# Nanobody substitutions against a Blautia JAB domain-containing protein

The target is a JAB domain-containing protein from Blautia, possibly a single domain of it.

Target sequence: MIARKYETRLDENGLVAFEKVWSKRMNSYNSNHQFRNPDEVYKLCKTLKLDTYAEEHVFLLIFDFKMHFKSFIEIGIGTNYACVFDRRGIAQKVLMLNAGVFIIVHNHPSGDPTPSESDIDAARKIDEIGQLIDIHMKDFMMIGSETYYSVKENEDI

The binder is a 125-residue nanobody, and its starting sequence is: EVQLQASGGGFVQPGGSLRLSCAASGYLFGWYAMGWFRQAPGKEREFVSAIGISTDGKTYYADSVKGRFTISRDNSKNTVYLQMNSLRAEDTATYYCAPLDSGASYGDVSGVKYWGQGTQVTVSS

Co-folded model of the target and the binder:
């Protein structure tokens, strides 16, 4: 399986460009691996080392309709959910990265994945955006050092 | 596409037991809560039981079956089960399994997007 990380830049004409930061062969996954549950997504996040950042980071993980992993992009750093709640920016990224579905992943540097009220509020708002554009948020996950919290598993949305 | 196959129905006397199985195809099983519903002749389809997406997911029961029926799931086999004990004549129905969206409305039949084929349970003296 090939994992791809993207970032967004403005080009010479002021248009949004999606630039590949890197691509990496993930030898622990075959090329047609289908992610079957939140625990498998958590293990992917651990392999990508998304749990080890010293700051709170928010990532957008892109899958096709059959849950093949395509790519990911960082959408926020720190606890300022104004950046995470950029509804236009999220819609732009899921559309331009050709998502079938998407998952939001948020690390807690403490290692404790227990969500704050702000985390749950973010999950609800992003779920509404996905429903509106018909590109559904499959889950919103907080990742800790030893376990994760899935908003879908805990029925918060 | 999601494909659902319910099985294990049959004829049983009052007080008897049956175990229903529902096999789901594909990768989607681990992303959905699962429910059992039933429809008696001339009646609307009604909620029976539900289980959350994790192996240790919360279980939910209609009042009419609570204490008699047990829902479970085996995610390694993409299968949900309904153990039905102390069966009564009013349990006679076609039983259906369905994937459910997560949330508070497990009892809402109108929210079900996909129905499999049902299995007939007949409780008769």

All structures and binding effects here come from computation rather than measurement. Numbering runs sequentially along each chain, not by an antibody scheme.

The site includes the target's Q34 to V41 stretch, nearby K66, M67, I103 and K138, and the C-terminal segment from K152 to I157. The nanobody meets it with its three CDR loops and framework residue Y60. Each round makes substitutions in the parent, the best design so far, and is judged against it.

Round 1. Does W31->E make the binder less sticky toward the target? Prediction: Yes, far less sticky. In the parent, W31 of CDR1 hydrogen-bonds to the backbone of target F35 and R36 and packs against R36, N37, P38, V41, M67, I103 and K138. The variant has no reliable pose. A charged glutamate probably cannot replace a broad ring in this partly hydrophobic pocket.

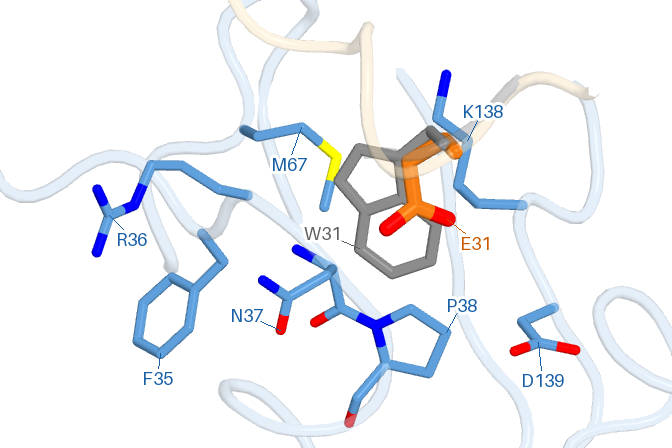
W31->E overlaid on the parent's pose near target F35, R36, P38 and M67, with the old side chain gray, the new one orange and target residues blue. Only one of the repeated predictions is pictured each time, with dashes for its possible hydrogen bonds; only those that persist from model to model count as bonds in the text.

Round 2. Is it true that W31->V with I53->K would leave binding unaffected? Prediction: No, binding would drop sharply. Valine is hydrophobic but much smaller than tryptophan. In CDR2, I53 rests against target K152, where another lysine might be repelled. No dependable pose emerges, and either substitution could be responsible.

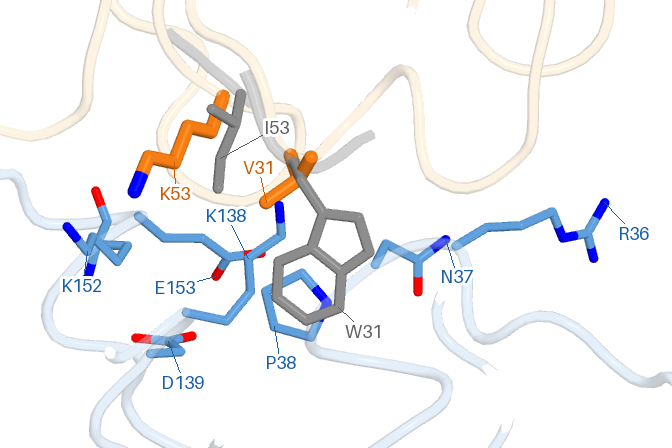
W31->V and I53->K overlaid on the parent's pose near target P38, K138 and K152.

Round 3. How does Y106->F rate as a modification to binding? Prediction: Neutral, most likely. Y106 in CDR3 packs against target E155 and hydrogen-bonds to it. Phenylalanine lacks the hydroxyl and only grazes E155, while binder G103 gains a backbone-to-backbone hydrogen bond with target I157. The lost bond seems dispensable or compensated. The parent is kept.

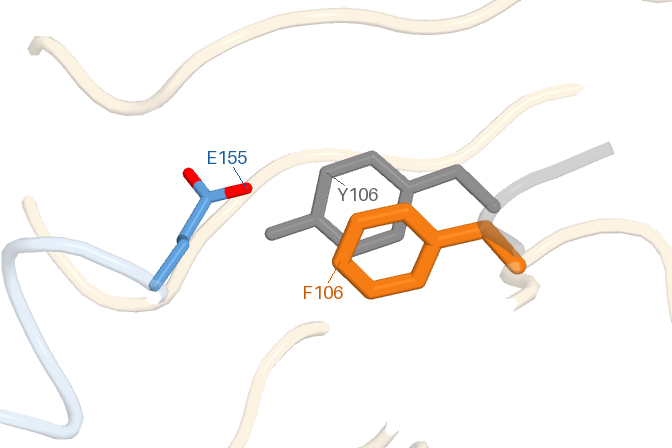
Y106->F beside target E155.

Round 4. Briefly: W31->Y, I53->Q, G103->S and binding? Prediction: They impair it greatly. Tyrosine offers the W31 pocket a smaller ring, glutamine puts a polar group by target K152, and serine enlarges a CDR3 glycine that skims target I157. The variant cannot be placed with confidence, and the three effects cannot be separated.

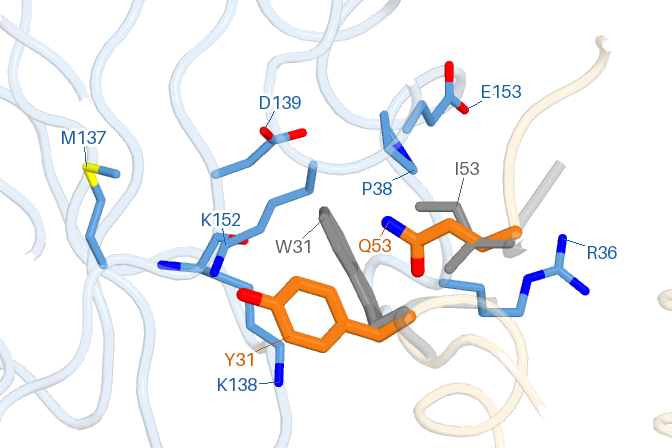
W31->Y and I53->Q overlaid on the parent's pose near target R36, P38, K138 and K152.

Round 5. Do G30->Y, G52->A and S54->A leave the target bound more firmly than the parent does? Prediction: No, far less firmly. The original residues make only glancing contact: G30 with target R36, N37 and P38, G52 with E155, and S54 with E153. The variant's pose is uncertain. Replacing glycines may crowd the interface or strain the loops, but no single cause is isolated.

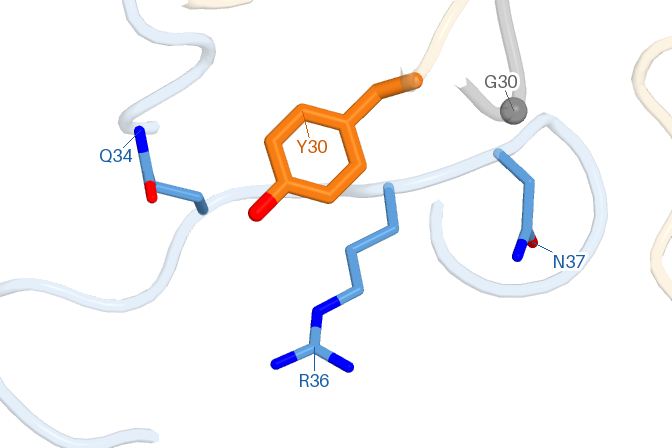
G30->Y near target Q34, R36 and N37.

Round 6. Is W31->L affinity-enhancing, affinity-reducing or neutral? Prediction: Strongly affinity-reducing. Leucine stays hydrophobic but has neither tryptophan's flat surface nor its ring NH, and no convincing pose is found. Since this substitution stands alone, it suggests that the pocket around target P38, V41 and M67 needs more than greasiness.

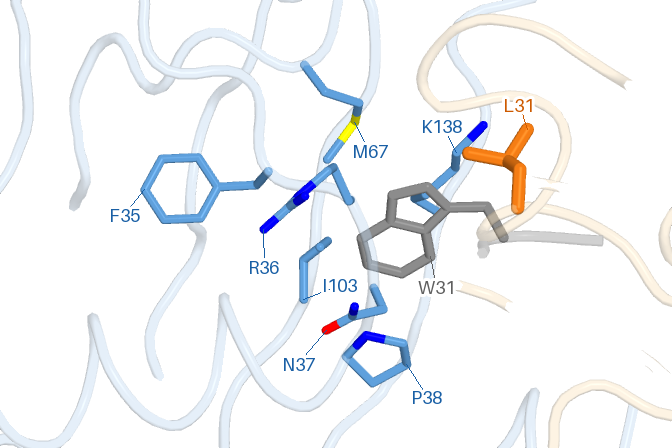
W31->L overlaid on the parent's pose near target F35, P38, M67 and I103.

Round 7. With Y32->E, does the binder become less sticky? Prediction: Yes, less sticky. Y32 in CDR1 only brushes target K138. Glutamate could in principle pair with that lysine, yet the variant has no trustworthy pose. So light a contact does not explain the loss; the tyrosine may help shape the loop.

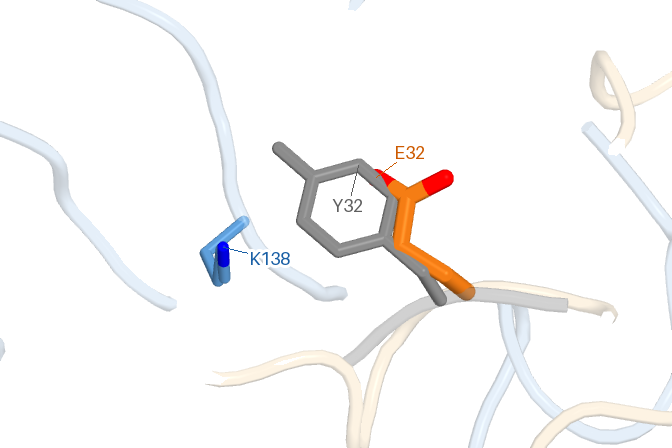
Y32->E beside target K138.

Round 8. Would W31->Y with S102->Y leave binding unaffected? Prediction: No, binding would drop steeply. The pair shrinks the ring in the pocket and adds one in CDR3, where S102 hydrogen-bonds to the backbone of target I157. No clear pose results. Tyrosine at 31 again accompanies a large loss, though it is never tested alone.

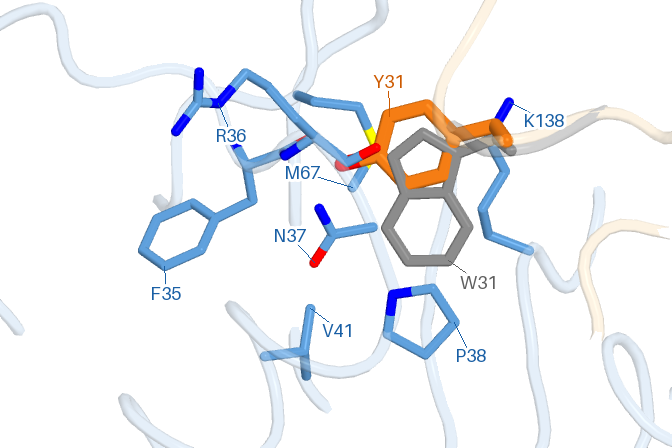
W31->Y overlaid on the parent's pose near target F35, R36, V41 and M67.

Round 9. How does I53->Y rate as a modification to binding? Prediction: Harmful, most likely. Isoleucine's packing against target K152 gives way to an uncertain pose. A wide, rigid ring may fit this spot poorly.

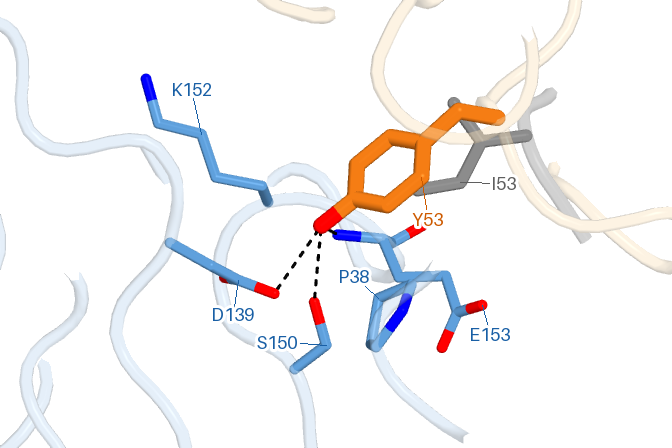
I53->Y near target P38, S150, K152 and E153.

Round 10. Briefly: W31->I, Y106->F and binding? Prediction: They impair it severely. A short, branched side chain replaces the ring in the pocket, the hydroxyl that bonds to target E155 is removed, and the binder finds no settled placement. Because Y106->F alone is about neutral, W31->I is the likely cause.

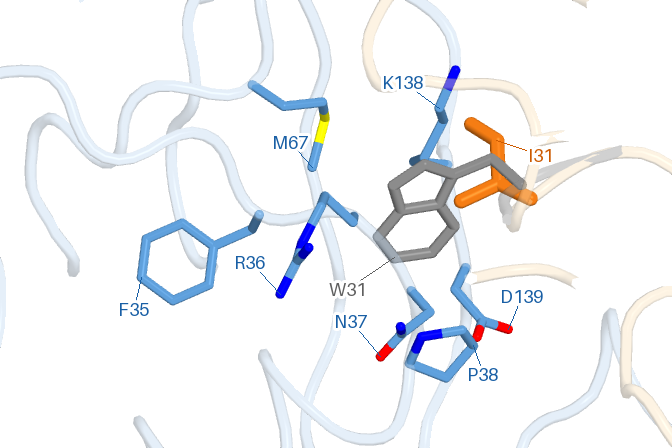
W31->I overlaid on the parent's pose near target F35, P38, M67 and K138.

Round 11. Do I53->Y and S102->M hold the target more firmly than the parent does? Prediction: No, much less firmly. The pose is again unreliable. The loss exceeds that of I53->Y alone, so S102->M appears to add a cost, perhaps by disturbing the hydrogen bond to the backbone of target I157.

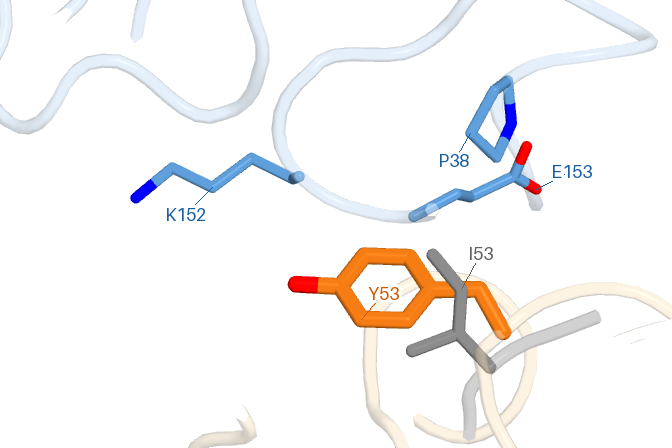
I53->Y near target P38, K152 and E153.

Round 12. Is Y27->K with I53->M affinity-enhancing, affinity-reducing or neutral? Prediction: Affinity-reducing. Y27 in CDR1 lies against target Q34 and K66, so lysine would bring like charges together. Methionine keeps position 53 hydrophobic beside target K152. With no credible pose, this round alone cannot apportion the loss.

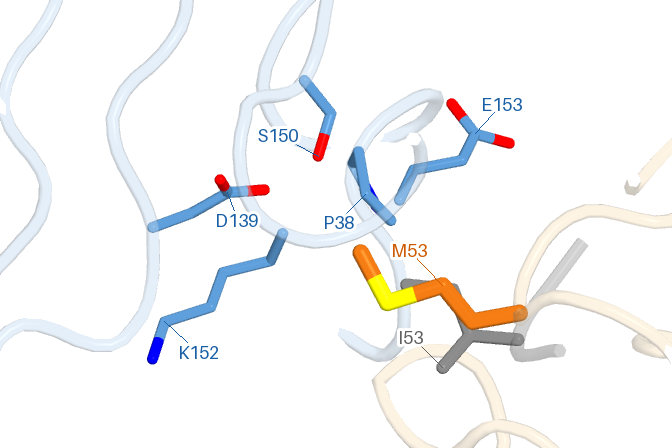
I53->M near target P38, D139, K152 and E153.

Round 13. Does I53->M by itself make the binder less sticky? Prediction: No, it becomes stickier. Isoleucine packs against target K152, whereas methionine also reaches P38 and E153. Its flexible, unbranched chain probably fits between them better than isoleucine or tyrosine does. This also points to Y27->K as the liability in round 12. The variant becomes the parent.

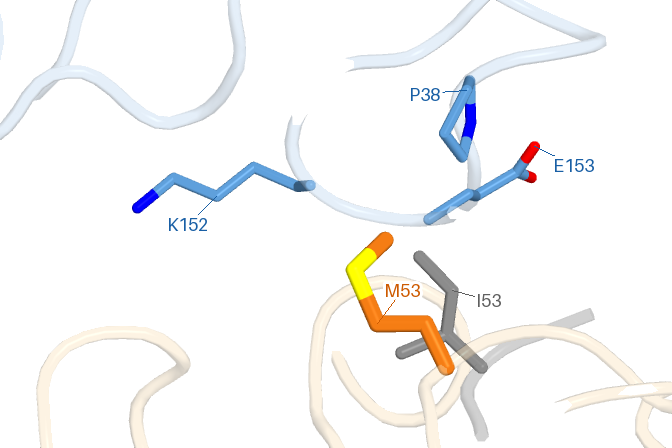
I53->M with target P38, K152 and E153.

Round 14. Is it true that D56->G, S102->K and G103->A would leave binding unaffected? Prediction: No, binding would rise. In this parent, S102 only grazes target K152 and I157, and G103 makes no lasting contact. K102 packs against E155 and I157 and hydrogen-bonds to the I157 backbone, while the backbones of binder A103 and A104 bond to E155. Binder Y60 and Y106 lose their hydrogen bonds to E155, and Y60 its packing too. Position 56 in CDR2 has no steady contact either way. Lysine plausibly suits this acidic tail, but the credit is shared, and all three substitutions carry forward.

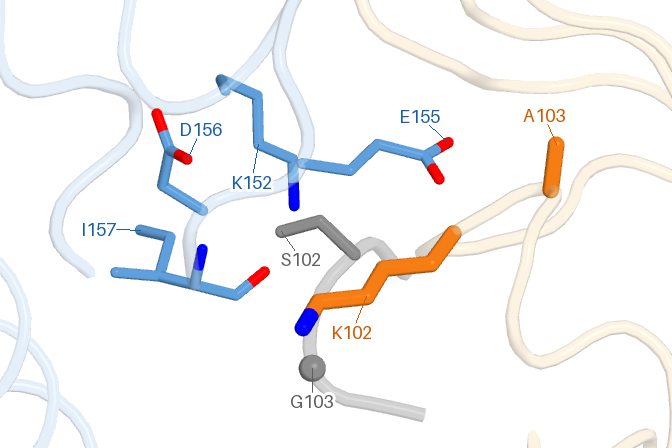
S102->K and G103->A with target K152, E155, D156 and I157.

Round 15. How do Y27->M and S54->G rate as a modification to binding? Prediction: Beneficial, most likely. Y27 now packs against target Q34, K66 and M67 and bonds to the F65 backbone; M27 keeps none of this. Instead, binder L28 settles against Q34 and M67. G54 lightly touches P38 as well as E153, and the backbone of binder T55 gains a hydrogen bond to E153. The loops seem to reseat, though neither substitution is isolated. Since the ring can go, the trouble with Y27->K may be its charge. Both substitutions join the parent.

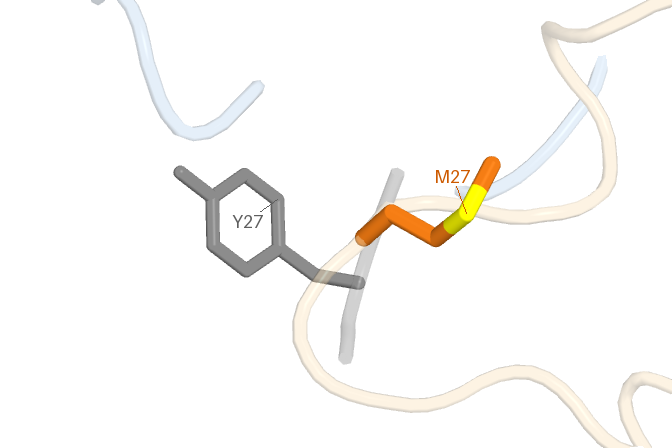
Y27->M with the old binder overlaid on the new pose, and no target residue close enough to be drawn.

Round 16. Briefly: G30->F, G54->N, A103->Y and binding? Prediction: They impair it greatly. Where the glycines make only light contact, F30 packs against target N37, P38 and E153, and N54 packs against E153 and bonds to its backbone. Y103 trades the backbone bond to E155 for hydrogen bonds to D127, K152 and the M137 backbone, and packs against D127, Q131 and H136. Binder K58 gains a backbone bond to E155, but M53 leaves P38 and T55 loses its hold on E153. The added bulk may displace better-fitting contacts. The parent stays.

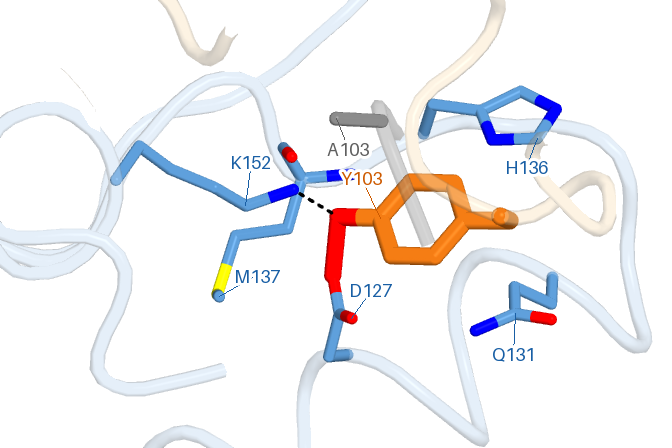
A103->Y with the old binder overlaid on the new pose, near target D127, Q131, H136, M137 and K152.

Round 17. Do M53->Y, G54->S and T55->S leave the target bound more firmly than the parent does? Prediction: No, far less firmly. Y53 keeps methionine's packing partners and adds a bond to the backbone of target E153, against which S54 also packs. However, S55 loses threonine's packing and backbone bond to E153, and binder K58 stops packing against E155, although Y60 regains its bond there. Those losses may outweigh the gains, but no single substitution can be blamed.

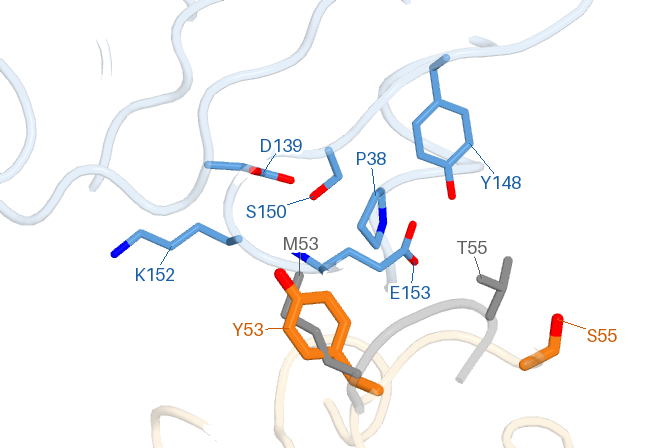
M53->Y and T55->S near target P38, Y148, K152 and E153.

The best design overall comes from round 15 and carries Y27->M, I53->M, S54->G, D56->G, S102->K and G103->A. It has a confidently modelled interface and is predicted to bind far better than the starting nanobody.

Final sequence: EVQLQASGGGFVQPGGSLRLSCAASGMLFGWYAMGWFRQAPGKEREFVSAIGMGTGGKTYYADSVKGRFTISRDNSKNTVYLQMNSLRAEDTATYYCAPLDKAASYGDVSGVKYWGQGTQVTVSS

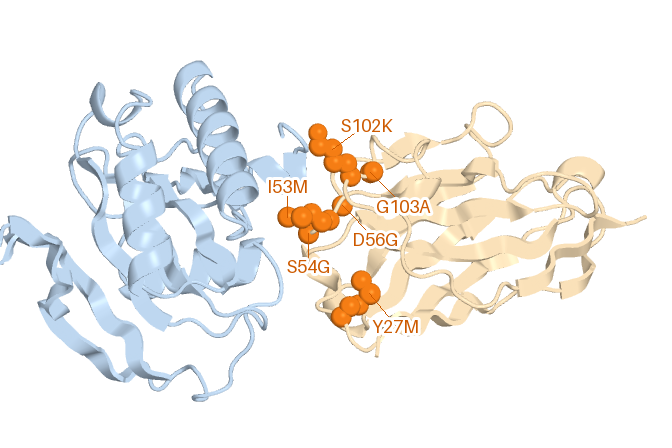
The final complex, with the target pale blue, the binder pale orange and the side chains that differ from the start as orange spheres.

Against this target, the predictions favor tryptophan at binder position 31, filling the pocket around target P38, V41, M67 and I103 and bonding to the F35 and R36 backbone. Every variant that replaces it fares far worse. They also favor hydrophobic L28 against target Q34 and M67, and flexible M53 against P38, K152 and E153.

Along the target's acidic tail, the favored design uses binder T55 against E153, K58 against N154 and E155, and K102 against E155 and I157. Small alanines at 103 and 104 offer their backbones to E155.

The predictions argue against glutamate at binder position 32, tyrosine at 53 and probably lysine at 27. Less certainly, since these changes come only in combinations, they favor keeping positions 30, 52, 54 and 103 small. Extra contacts alone do not ensure better predicted binding.